Q: The target is a virion structural protein, or possibly one domain of it.

Target sequence: MIHNPKVHGPLLRVKSHYNLSSNDFVVTGMAALAVSVRRQIDPQHISISIKKDVWDKLIAKYPNLKAETVKNSIRNQRYIRLLSDVYAECEDVPSKDINWYSGYQFLKANVLKKELIGLRAEATKKKNQEFYDKLLEQFK

Starting nanobody, numbered sequentially along the chain: EVQLVESGGGLVQAGGSLGLSCSASGLTYRWRARGWYRQAPGKQREFVARISGGGSTDYADTVKGRFTISRDNAKNTVYLQMNSLKPEDTAVYYCSSSSGFFVLYWGQGTLVTVSS

A: All structures and all effects of mutations described here are computed rather than measured.

Q: What does A33→N + S99→L do to the nanobody?

A: It is predicted to be very harmful. In the parent sequence, A33 in CDR1 rests against target E89 and hydrogen-bonds through its backbone to E91, while the backbone of S99 in CDR3 bonds to target Q77 and Y79. The variant has no reliable pose. Larger side chains may crowd these close approaches.

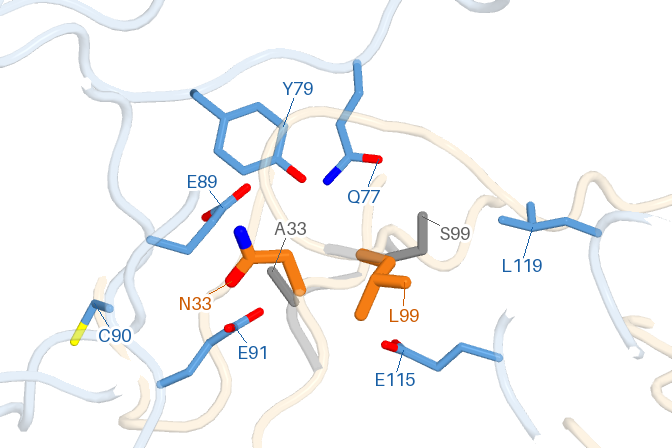
A33→N + S99→L overlaid on the parent pose near target Q77, E89 and E91, with old side chains gray, new ones orange and target residues blue. Dashes in these pictures mark polar contacts in a single prediction; the text counts only contacts that most of the models share.

Q: How about F101→Y + F102→W in CDR3?

A: The pair is predicted to impair binding severely. F101 lies in a largely hydrophobic target patch including M30, L112, L116 and L119, and F102 touches target H45, V70 and Y79. The variant cannot be placed with confidence; an added hydroxyl or a larger ring might fit poorly.

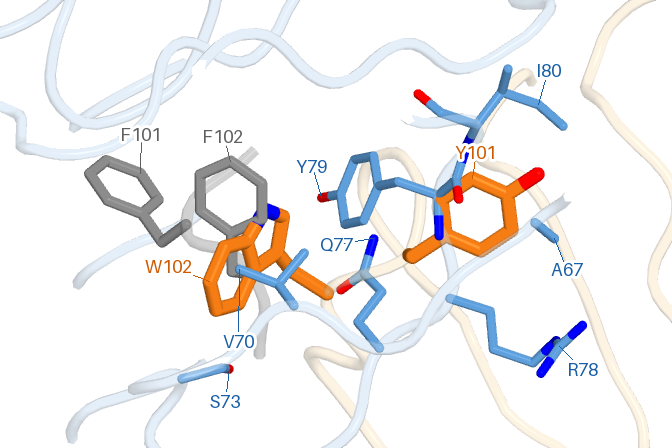
F101→Y + F102→W overlaid on the parent pose, with target V70, Q77 and Y79.

Q: And F101→R + Y105→R?

A: These are predicted to be highly damaging, leaving the pose uncertain. Y105, also in CDR3, normally covers target G118 and L119 and bonds to the backbone of E115. Both mutations put charge against nonpolar surface, a plausible cost.

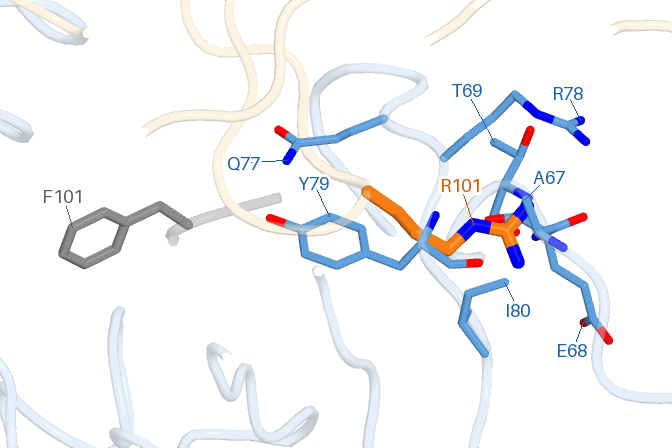
F101→R overlaid on the parent pose, with target Q77, R78 and Y79.

Q: What happens with G54→L + F102→Y?

A: Binding is predicted to be greatly impaired. G54 in CDR2 only grazes target K52 and C90, and F102 already leans on target Y79 and Y87. With no dependable model of the variant, lost glycine flexibility and extra bulk at 102 both remain possible causes.

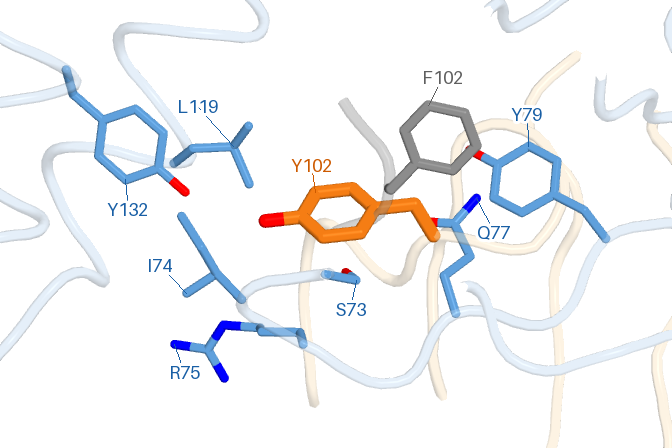
F102→Y overlaid on the parent pose, with target R75, Q77 and Y79.

Q: The next trial is S98→L + S99→V.

A: It is predicted to be very harmful. S98 in CDR3 touches target Q77 and hydrogen-bonds to E91, and the backbone of S99 also meets Q77. No convincing pose emerges, perhaps because two hydrophobic side chains suit this polar spot poorly.

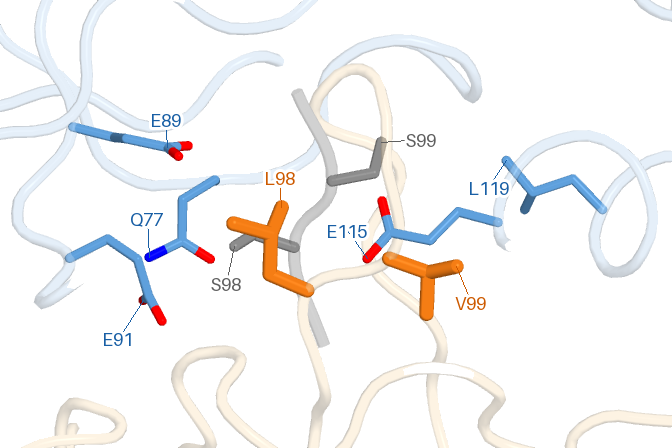
S98→L + S99→V, with target Q77, E91 and E115.

Q: What about G100→I + L104→F?

A: This CDR3 pair is predicted to be strongly damaging. G100 brushes target G29, M30 and E115, while L104 sits against target N76 and Q77. The new contacts cannot be trusted, but either larger side chain could keep the loop from settling.

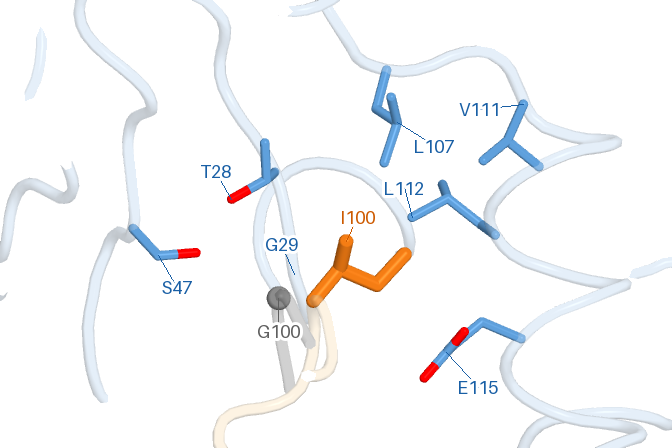
G100→I, with target T28, G29 and E115.

Q: How does Y29→F + A33→P fare?

A: It is predicted to impair binding sharply, and the pose is unresolved. Y29 in CDR1 lies along target V111, K114 and E115 and bonds to the V111 backbone. Phenylalanine lacks the hydroxyl, while proline removes the backbone NH at 33, possibly breaking the bond to target E91. This trial cannot separate the two.

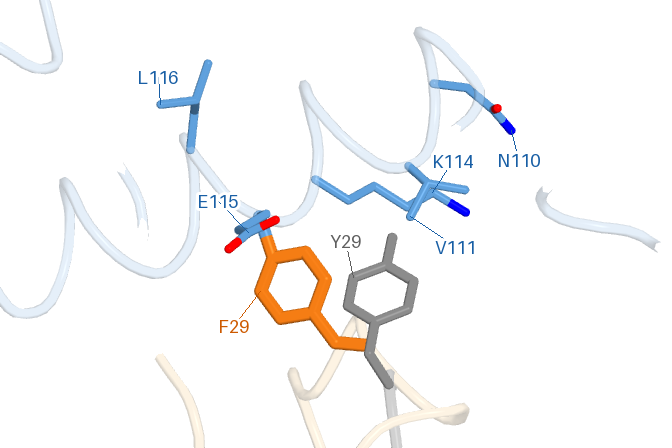
Y29→F, with target V111, K114 and E115.

Q: And R32→K + G100→R + F101→V?

A: Together they are predicted to be very harmful. R32 in CDR1 forms salt bridges with target E91 and E115. Lysine may not span both, arginine at 100 needs room, and valine would fill less of the hydrophobic patch. Without a credible pose, these remain guesses.

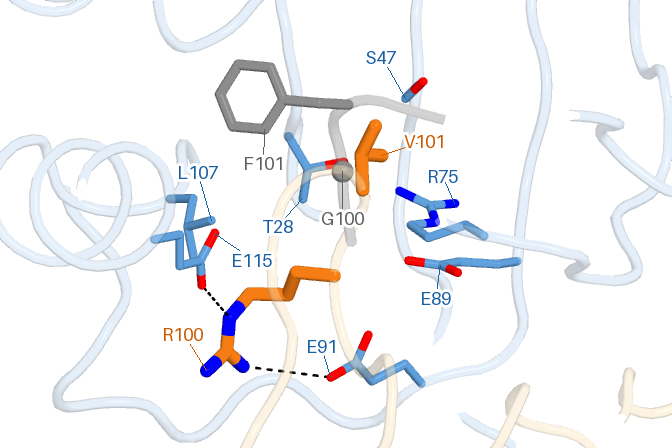
G100→R + F101→V, with target E91, L107 and E115.

Q: What comes of Y29→L + A33→H?

A: They are predicted to be severely damaging, with no clear placement on the target. Leucine gives up the ring lying over target V111 and K114, and histidine adds bulk beside target E89 and E91. Every replacement of A33 shares this outcome, though always with a second mutation.

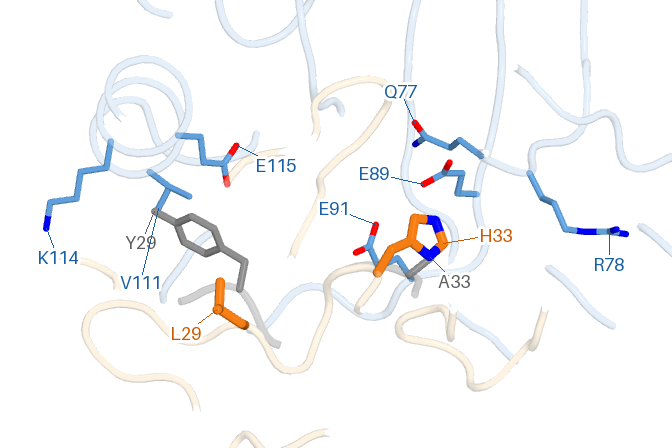
Y29→L + A33→H, with target E89, E91, V111 and K114.

Q: What does S99→T + F102→E do?

A: It is predicted to improve binding, and becomes the parent sequence. T99 keeps the backbone bond to target Q77, loses that to Y79 and now touches L119. E102 trades the ring's contacts for hydrogen bonds to target H45 and S47, a salt bridge with R75, and backbone bonds to N76 and Q77.

Nearby, binder G100 gains bonds to target G29 and E115, although S98 loses its bond to E91. The loop seems to seat better, but neither mutation can be credited alone.

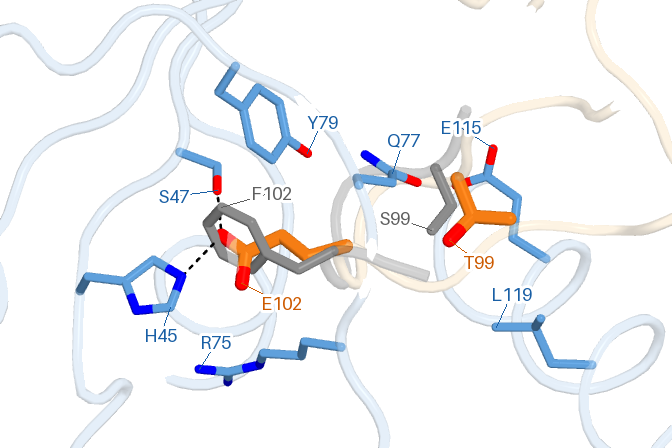
S99→T + F102→E, with target H45, S47, R75, Q77 and L119.

Q: What about S98→K + V103→S?

A: The combination is predicted to be very harmful and yields no trustworthy pose. S98 touches target Q77, and V103 in CDR3 nestles against target I74, R75 and L119. Lysine may be too long, or serine too small and polar to replace valine.

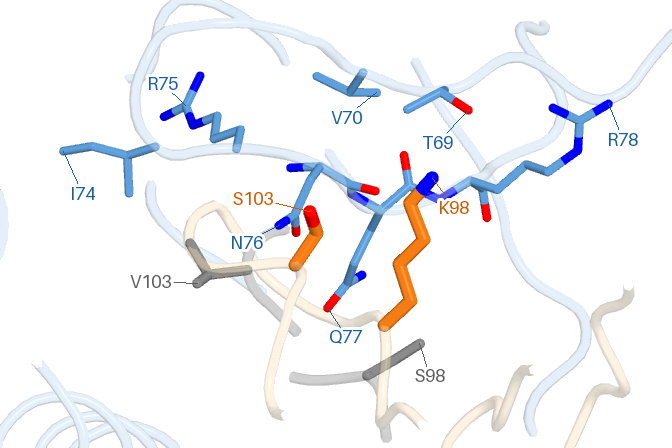
S98→K + V103→S overlaid on the parent pose, with target I74, R75 and Q77.

Q: How does F101→M + E102→G turn out?

A: This is predicted to be helpful, and both mutations are carried forward. M101 retains phenylalanine's contacts with target G29, M30, L116 and L119, but not L112. G102 gives up all the glutamate's side-chain interactions, including the salt bridge to target R75, and keeps a backbone bond to N76.

The contacts do not explain the gain. Flexible residues may let the loop fit more easily, and the salt bridge appears dispensable.

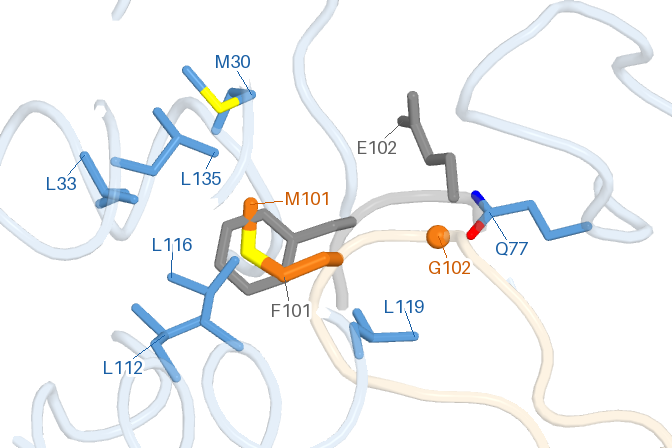
F101→M + E102→G, with target M30, L112, L116 and L119.

Q: And Y29→F + S56→N + G100→S?

A: The trio is predicted to be advantageous and forms the new parent sequence. F29 touches target V111, K114 and E115 just as Y29 does, the tyrosine's hydrogen bond being already absent in the preceding design. N56 in CDR2 keeps serine's contacts with target K52 and C90. S100 preserves the backbone bonds to target G29 and E115 and adds a side-chain bond to E115.

That bond is a plausible, though unisolated, source of the gain. The result also casts suspicion on proline in the earlier Y29→F + A33→P trial.

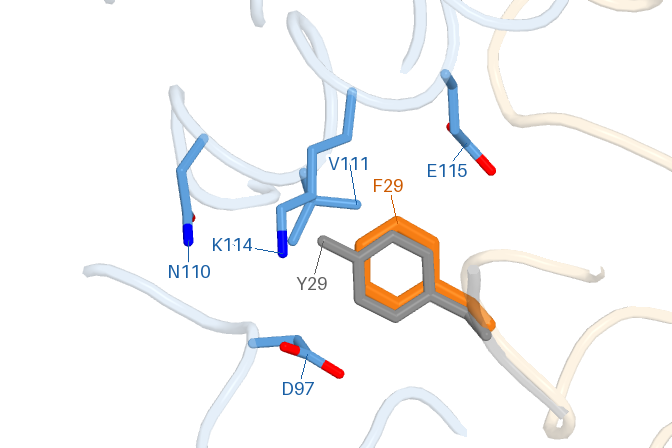
Y29→F, with target V111, K114 and E115.

Q: What follows from F29→V + N56→F?

A: It is predicted to be harmful, so the parent sequence stays. V29 reaches only target E115, losing V111 and K114. F56 keeps target C90 and exchanges K52 for W55. Valine may be too short to cover the helix, although the new ring at 56 could also contribute.

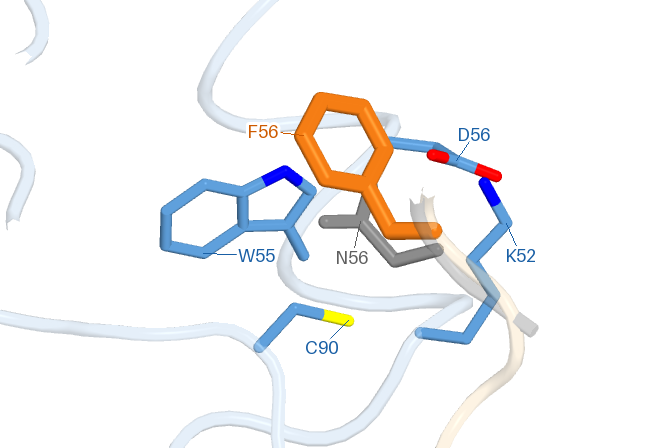
N56→F, with target K52, W55 and C90.

Q: How about S98→F + Y105→E?

A: These are predicted to impair binding greatly. F98 touches target Q77, where serine only skims E91. E105 loses tyrosine's contacts with target G118 and L119, including a hydrogen bond, and merely grazes the like-charged E122. Binder A33 also loses its bond to target E91. New CDR2 bonds to target R78 and C90 apparently do not compensate.

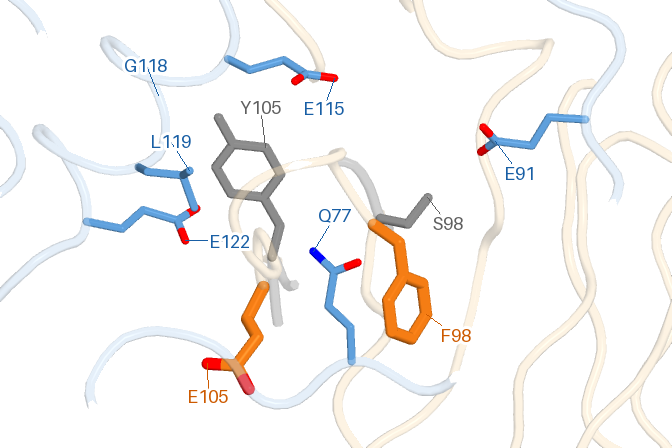
S98→F + Y105→E, with target Q77, G118, L119 and E122.

Q: What is the effect of D58→Q + S100→K?

A: It is predicted to be highly damaging, and the docking becomes uncertain. Glutamine removes the charge behind the salt bridge from D58 in CDR2 to target R78. Lysine could in principle pair with target E115, but may be too large where S100 holds the loop against target G29 and E115.

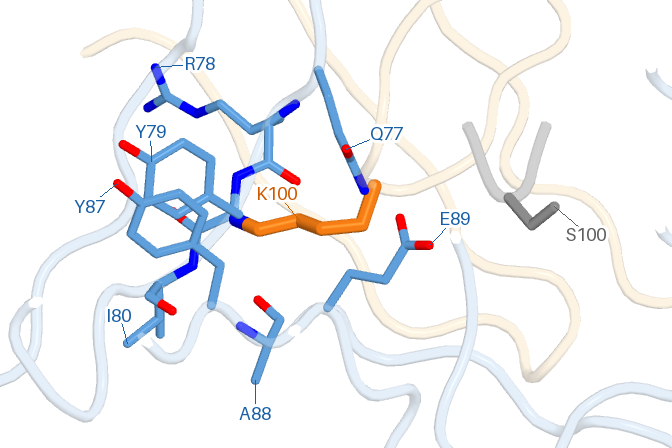
S100→K overlaid on the parent pose, with target R78, Y79 and E89.

Q: And R50→K + S52→K in CDR2?

A: They are predicted to be very harmful, with no well-supported pose. R50 forms a salt bridge with target E89 and bonds to the C90 backbone, while S52 lightly touches target C90 and E91. Despite the acidic surroundings, lysine may fail to reproduce arginine's bonding at 50, or crowd position 52.

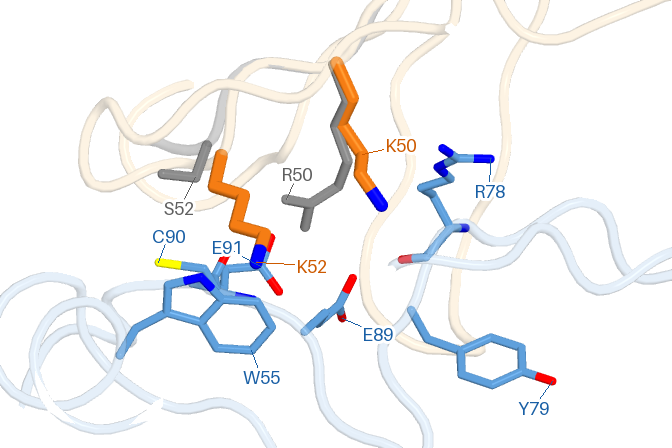
R50→K + S52→K overlaid on the parent pose, with target E89, C90 and E91.

Q: What does F29→I + Y59→P do?

A: It is predicted to be tolerated without a clear gain, so the parent sequence is kept. I29 holds target V111 and E115 but loses K114. In CDR2, P59 just brushes target R78, as tyrosine does. New contacts elsewhere, including a salt bridge from binder R32 to target E89, may offset the loss.

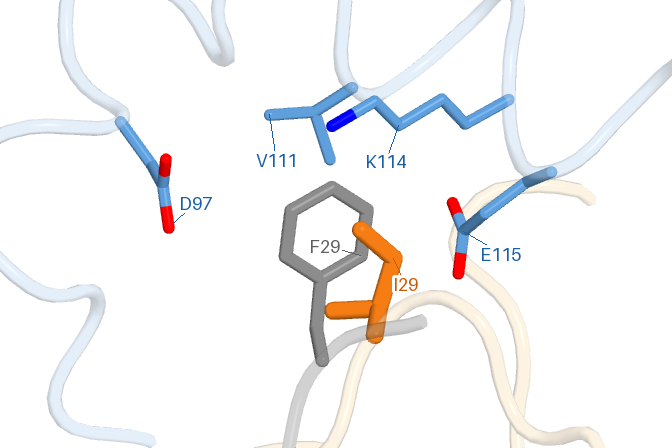
F29→I, with target V111, K114 and E115.

Q: Which design comes out best overall?

A: The one carrying Y29→F + S56→N + S99→T + G100→S + F101→M + F102→G. It is predicted to improve binding greatly over the start, with moderate confidence in the modelled interface.

Its sequence is: EVQLVESGGGLVQAGGSLGLSCSASGLTFRWRARGWYRQAPGKQREFVARISGGGNTDYADTVKGRFTISRDNAKNTVYLQMNSLKPEDTAVYYCSSSTSMGVLYWGQGTLVTVSS

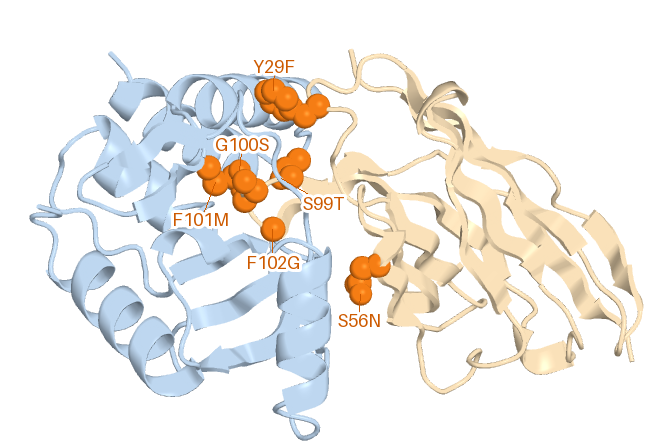
The whole final complex, with the target pale blue, the binder pale orange and side chains that differ from the start as orange spheres.

Q: What does this target want from a binder?

A: The predictions favor a compact CDR3 that combines backbone bonds with hydrophobic contact. Threonine at 99 touches target L119, serine at 100 bonds to G29 and E115, and glycine at 102 bonds to N76. Methionine at 101, valine at 103 and tyrosine at 105 cover the nonpolar surface around target M30, I74, L116 and L119.

In CDR1, they favor a sizeable hydrophobic residue at 29, such as phenylalanine or isoleucine, against target V111, and they retain W31 against V93, P94 and L107. The charge pairs to keep are binder R32 with target E91 and E115, R50 with E89, and D58 with R78.

They argue against enlarging binder A33 or S98, long or bulky side chains at 99 and 100, aromatic rings at 102, and charge at 101 or 105. Because every trial combines mutations, each single-position preference remains an inference.